Scientist: The target is a bacterial EndoU nuclease domain-containing protein from Eubacteriales: MGSAKGAAEAGKLKSIGNGAWQSTEGLIYEQGSKQGNRVLHVLEHTSPDPSKPLHTVFNAGKDKVLGLVDEAWSMRGSVTSTLQKNGNQVLDIPMGKVIGTNGEATIRIVVENGTSKIVTSFPVK

The starting nanobody is: QVQLVESGGGLVQAGGSLRLSCAASGFTDGMRINYWYRQAPGKEREWVAAILEFVKLREYADSVKGRFTISRDNAKNTVYLQMNSLKPEDTAVYYCYVEGKNRYWGQGTQVTVSA

Predicted complex (target, then binder):
């Protein structure tokens, strides 16, 4: 059963130490091995990036997007994950509404294999 | 070039207060997470507080929650750590840390809390 919560409650991050953040629904945003925190990676998808040809953009602004991703995460039980070659798992969650600037209605969430540690999230068709 | 300059450290008696500042300059792009870390002699560096400037989120280590407050003055590009009800266990070098496109550490400021 997916959450119908507003962005302010869903996606509220709590620190769990060592630069890691946990969402209400249990996504873990950690510092990346080479670069900054995965919160920033997700937030990059709130603005266009012409240097990246496949970059997609959430309709939600920075103040709402983490809640939207957490809402998608809450519905993860309704989808089957796909394993990438690098060992990450991909979940494509249909949201039943348009959530991306090019009409996307599915949110992709990428996590480290067997975990709730988010790598990134963005709209897909 | 990016610079982080901490100030406000010093010697204080238990129960006292200090306000640390981290003035940032040289950043040319937007999103950053601002942290305070500390390192006591002989211990690993530990996280103290963080502020996500773009979503009004402030978080604290359990050991300082209710006593320390992180804040930001956007006009001055400065992050603060207000430390109240200080304990000898808070004695450490306090570091400003910024995550953005790159990672930046300040040089640290010493806080010493006497019994």
């Amino acid at each position: 059963m997916g959450s119908a919560k507003g962005a302010a409650e869903a996606g509220k991050l709590k620190s769990i130490g060592n630069g890691a953040w946990q969402s209400t629904e249990g996504l873990i945003y950690e510092q990346g091995s080479k670069q900054g925190n995965r919160v920033l990676h997700v937030l990059e998808h709130t603005s266009p990036d012409p240097s990246k040809p496949l970059h997609t953009v959430f309709n939600a602004g920075k103040d709402k997007v983490l809640g939207l991703v957490d809402e998608a995460w809450s519905m993860r039980g309704s989808v089957t994950s796909t394993l990438q070659k690098n060992g990450n798992q991909v979940l494509d969650i249909p949201m039943g509404k348009v959530i991306g600037t090019n009409g996307e209605a599915t949110i992709r969430i990428v996590v480290e294999n067997g975990t709730s540690k988010i790598v990134t999230s963005f709209p897909v068709k | 070039q990016v610079q982080l300059v901490e100030s406000g450290g010093g010697l204080v008696q238990a129960g006292g207060s200090l306000r640390l500042s981290c003035a940032a300059s040289g950043f040319t792009d937007g999103m950053r997470i601002n942290y305070w870390y500390r390192q006591a002699p002989g211990k690993e560096r530990e996280w103290v507080a963080a502020i996500l400037e773009f979503v009004k989120l402030r978080e604290y280590a359990d050991s300082v929650k209710g006593r320390f407050t992180i804040s930001r003055d956007n006009a001055k590009n400065t992050v603060y750590l207000q430390m109240n009800s200080l304990k000898p266990e808070d004695t450490a070098v306090y570091y400003c840390y910024v995550e953005g496109k790159n990672r930046y550490w300040g040089q640290g400021t010493q806080v010493t809390v006497s019994a």

Where do they meet?

Colleague: The nanobody's CDR2 covers a hydrophobic patch around target L13, W21, V39, L40 and L43. CDR1 lies alongside, and CDR3 meets the target loop from Q31 to N37. Numbering is sequential along each chain, not by an antibody scheme. All structures here are modelled, and effects on binding are predicted from them rather than measured. Each design is compared with its parent, the best so far.

Scientist: What does M31->E do in CDR1? The methionine rests against target L43, E44 and K62.

Colleague: Predicted binding is about unchanged, so the parent stays. The glutamate forms a salt bridge with target K62 but loses contact with E44, and these effects may offset each other.

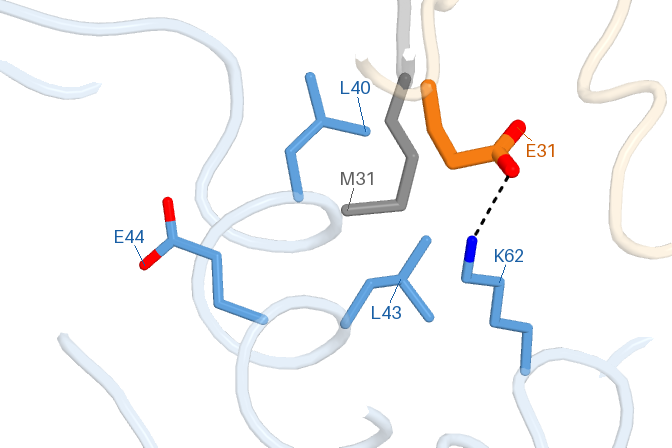
M31->E near target L43, E44 and K62, with the old side chain gray, the new one orange and target residues blue. Throughout, dashed lines are the polar contacts of just the one model drawn; the discussion ignores those that don't recur across predictions.

Scientist: And I33->F + R103->F? I33 in CDR1 touches target N37 and L40, while R103 in CDR3 hydrogen-bonds to the backbone of target G32 and Q35.

Colleague: The calculation strongly disfavors this design and finds no reliable pose. Phenylalanine cannot replace those hydrogen bonds and may crowd position 33, but either substitution could be responsible.

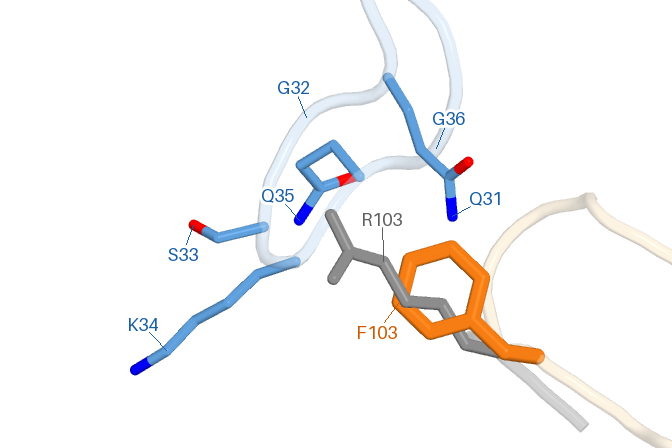
R103->F beside the target loop from Q31 to G36.

Scientist: L52 in CDR2 lies against target W21. What about L52->G?

Colleague: A much weaker binder is expected, with no dependable placement. Removing the side chain probably uncovers the tryptophan and loosens CDR2.

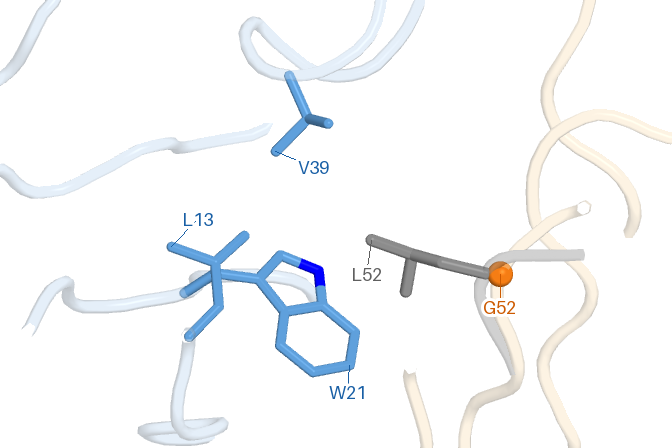
L52->G laid onto the parent's pose, near target L13, W21 and V39.

Scientist: How does E59->M + G100->I fare? E59 in CDR2 contacts target K14, S15 and W21, and G100 in CDR3 grazes target G36 and L40.

Colleague: It is heavily disfavored by the calculation, and its pose is uncertain. Isoleucine may not fit where glycine sits, though losing the glutamate could also matter.

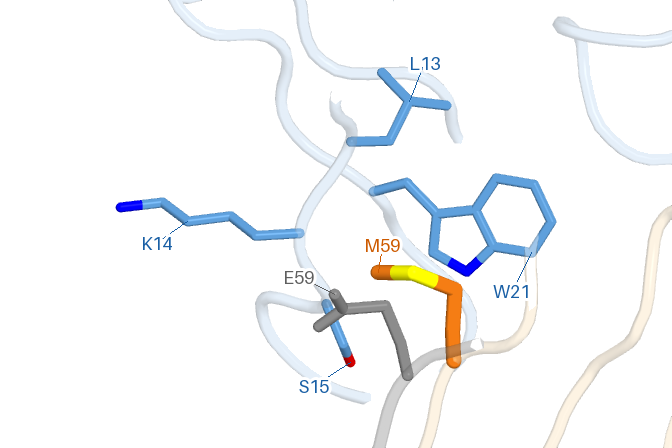
E59->M near target K14, S15 and W21.

Scientist: Take V55->I + R103->H. V55 in CDR2 just reaches target K62 and D63, and R103 has those backbone hydrogen bonds.

Colleague: This design is favored by the calculation and becomes the parent. I55 settles against target K62, while H103 only brushes target Q31 and G36 in this model. The larger aliphatic side chain may help, but the contributions cannot be separated.

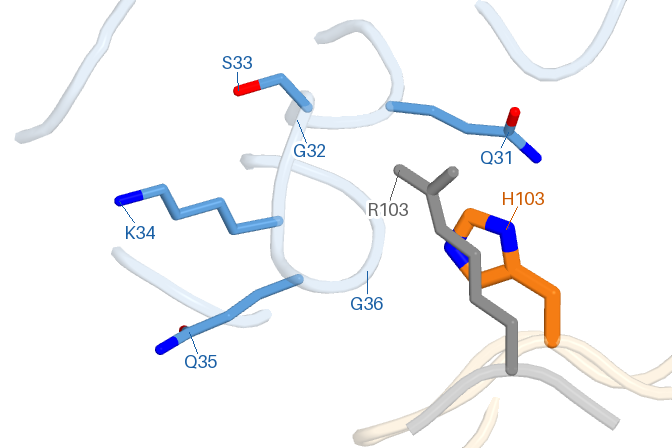
R103->H beside target Q31, G32, Q35 and G36.

Scientist: What of L57->F, where the CDR2 leucine touches target L13 and W21?

Colleague: It is expected to be a weaker binder. Phenylalanine meets the same two residues, so the contacts do not explain the drop.

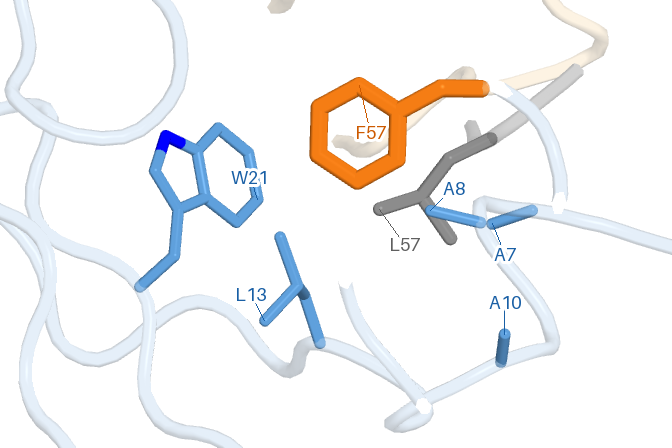
L57->F near target L13 and W21.

Scientist: And I55->P, replacing the isoleucine against target K62?

Colleague: The calculation disfavors it sharply, and no trustworthy pose emerges. Proline restricts the backbone and lacks an amide hydrogen, so it may distort the CDR2 turn.

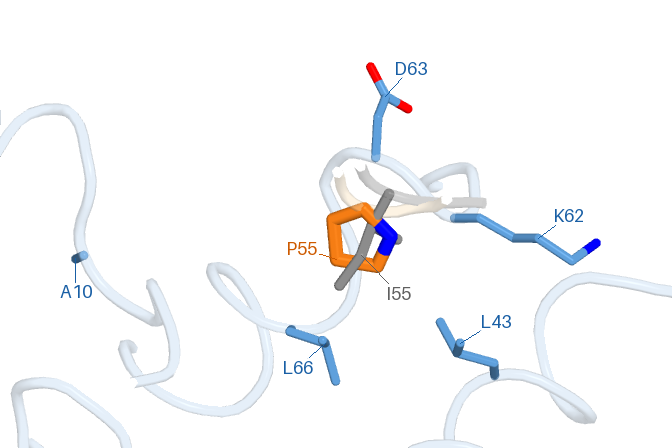
I55->P near target K62, D63 and L66.

Scientist: Consider L52->M + Y97->Q. L52 contacts target W21, and Y97 in CDR3 hydrogen-bonds to target Q31.

Colleague: A stronger binder is expected, and both substitutions carry forward. M52 reaches target L13, W21 and V39, while Q97 keeps the hydrogen bond. Flexible methionine plausibly fills the hydrophobic patch better, although glutamine may contribute too.

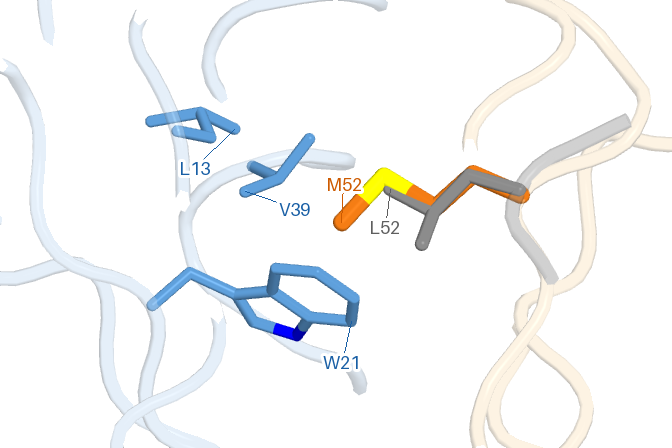
L52->M among target L13, W21 and V39.

Scientist: What happens with E99->T in CDR3? The glutamate hydrogen-bonds to target Q31 and touches N37.

Colleague: The calculation favors it, making it the new parent. Threonine retains the bond and lies against target Q31 and G36, and binder Y35 gains a hydrogen bond to the target G19 backbone. A short, neutral side chain may let the surfaces fit more closely.

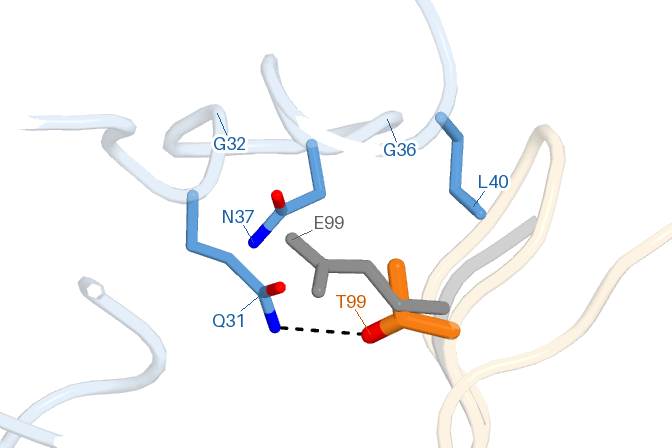
E99->T near target Q31, G36 and N37.

Scientist: How about L57->I + H103->R? L57 touches target L13 and W21. In this parent, H103 lies against target Q31, K34, Q35 and G36 and hydrogen-bonds to the backbone of G32 and Q35.

Colleague: That pair is disfavored by the calculation. I57 keeps both partners, while R103 bonds to the backbone of target G32 and K34 but covers less of the loop. Histidine may fit more snugly, though branching at 57 could also cost something.

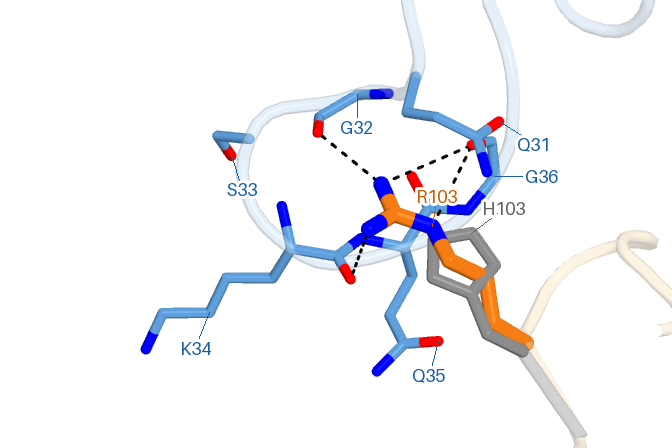
H103->R beside target Q31, G32, K34 and Q35.

Scientist: And M52->I + H103->R? M52 spans target L13, W21 and V39, and H103 lines that same loop.

Colleague: This is expected to be a weaker binder. I52 retains only target W21, R103 retains only target Q31, and binder F54 loses target L40 and L43. Poorer packing in both regions is a likely cause.

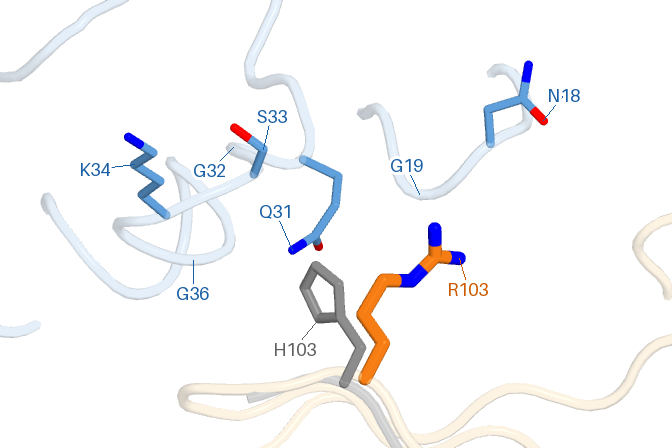
H103->R near target Q31, G32 and G36.

Scientist: Y35 in CDR1 sits against target G19 and W21, hydrogen-bonding to both. What does Y35->R do?

Colleague: The calculation strongly disfavors it and cannot place the nanobody reliably. A flexible, charged side chain probably cannot reproduce tyrosine's combination of ring packing and a well-positioned hydroxyl.

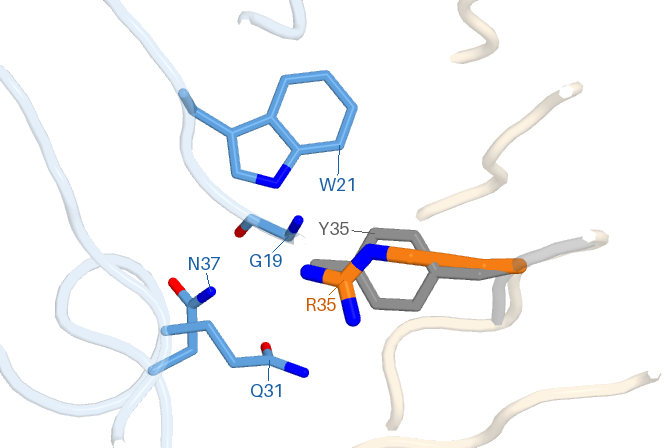
Y35->R laid onto the parent's pose, near target G19 and W21.

Scientist: What about F54->L + I55->S in CDR2? F54 covers target L40 and L43, and I55 meets target K62.

Colleague: A far weaker binder is expected. L54 touches target K62 instead of the leucines, and S55 only skims target K62, D63 and L66. Together, the smaller side chains appear to give up hydrophobic contact with the helices.

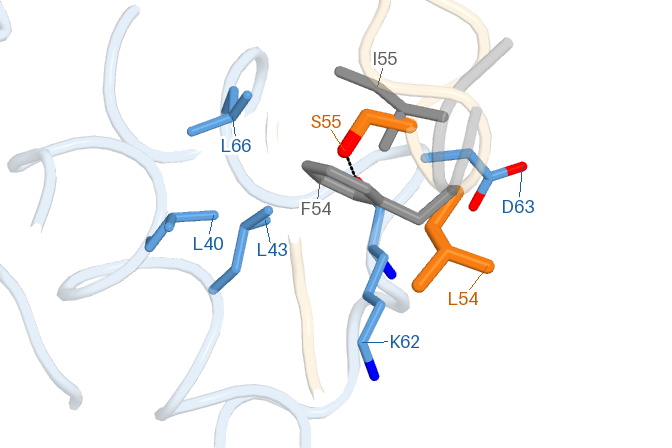
F54->L + I55->S near target L40, L43, K62 and L66.

Scientist: Take T99->F + H103->R. T99 bonds to target Q31 and touches G36, beside the loop contacts of binder H103.

Colleague: It is heavily disfavored by the calculation. Both new side chains contact only target Q31, and their hydrogen bonds are gone, which probably weakens the hold on the loop.

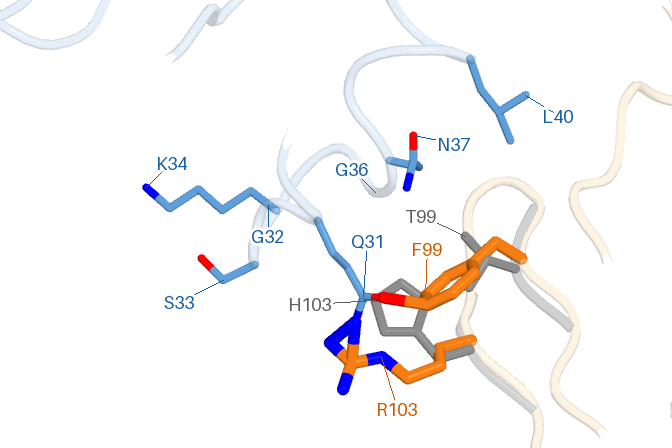
T99->F + H103->R near target Q31, G32 and G36.

Scientist: And T99->F + K101->G? T99 has the contacts just described, and K101 in CDR3 makes a backbone-to-backbone hydrogen bond with target G36.

Colleague: This too is expected to be a much weaker binder. F99 touches target G19 and Q31 without a hydrogen bond, G101 scarcely reaches target G36, and binder H103 loses part of its grip. Bulk at 99 is a suspect in both designs, but neither isolates it.

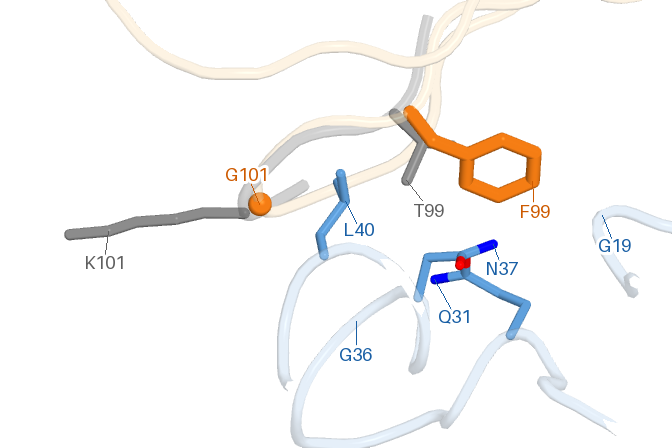
T99->F + K101->G near target G19, Q31 and G36.

Scientist: What does L57->F do in the current parent, where leucine still touches target L13 and W21?

Colleague: The calculation is essentially indifferent, so leucine stays. F57 keeps those partners, binder W47 gains contact with target W21, and binder G100 gains a backbone bond to target G36. Given the earlier drop, tolerance for the ring seems to depend on the surrounding sequence.

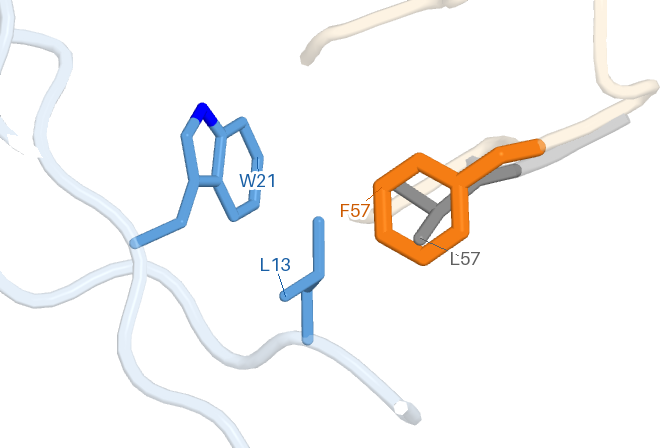
L57->F beside target L13 and W21.

Scientist: How does M52->K + Q97->L fare? M52 sits among target L13, W21 and V39, and Q97 bonds to target Q31.

Colleague: The calculation disfavors it severely, leaving no credible pose. Lysine would bring charge into a hydrophobic patch, and leucine cannot make the side-chain hydrogen bond. Either might explain it.

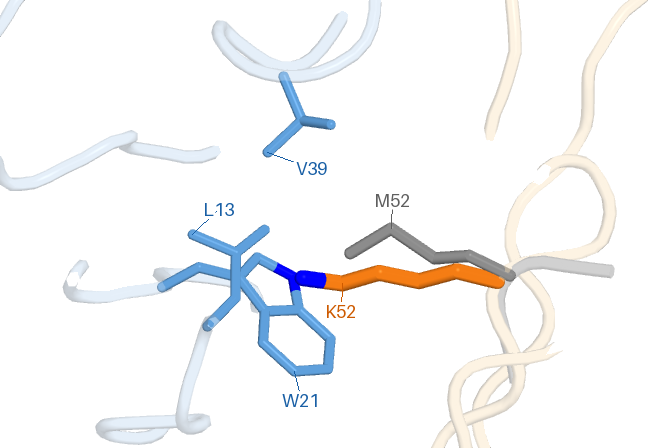
M52->K laid onto the parent's pose, near target L13, W21 and V39.

Scientist: And Y35->Q + I55->W? Y35 engages target G19 and W21, while I55 rests on target K62.

Colleague: A much weaker binder is expected, and its placement is unresolved. Glutamine may sacrifice ring packing, or tryptophan may be too large beside the target helices.

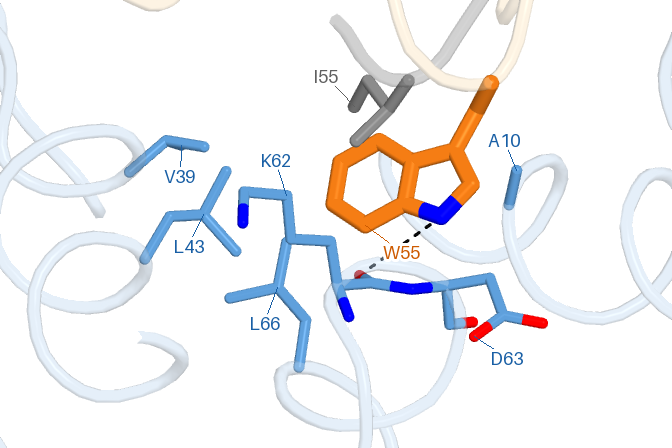
I55->W near target L43, K62, D63 and L66.

Scientist: Which design comes out best overall?

Colleague: The one carrying L52->M + V55->I + Y97->Q + E99->T + R103->H. It is expected to be a much stronger binder than the start, and its interface is confidently modelled. Its sequence is: QVQLVESGGGLVQAGGSLRLSCAASGFTDGMRINYWYRQAPGKEREWVAAIMEFIKLREYADSVKGRFTISRDNAKNTVYLQMNSLKPEDTAVYYCQVTGKNHYWGQGTQVTVSA

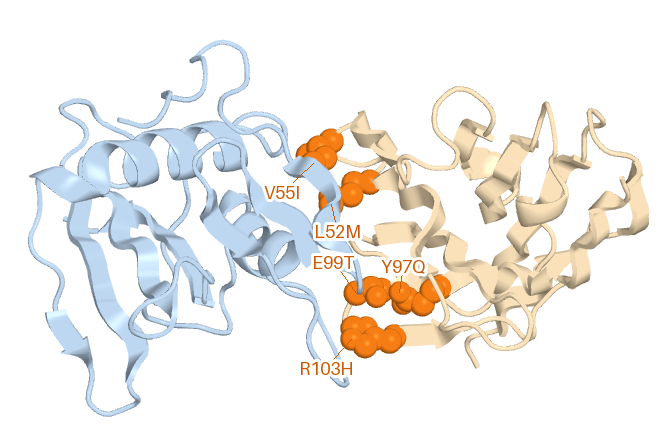
The final complex, with the target pale blue, the binder pale orange and side chains that differ from the start as orange spheres.

Scientist: So what does this target want from a binder?

Colleague: The predictions favor hydrophobic coverage from CDR2: methionine at 52 across target L13, W21 and V39, phenylalanine at 54 over target L40 and L43, isoleucine at 55 against target K62, and leucine at 57, where a ring brings no gain. Tyrosine at 35 adds packing and hydrogen bonds at target G19 and W21.

Against the target loop from Q31 to G36, they favor modestly sized polar side chains: binder Q97, T99 and H103, supported by the backbone bond from K101. Of the retained substitutions, only E99->T shows its benefit alone.

They argue against glycine at 52, proline at 55 and arginine at 35. With less certainty, because the evidence comes from pairs, they also discourage charge at 52, shrinking 54 and 55 together, restoring arginine at 103, and bulky aromatics at 55 or 99.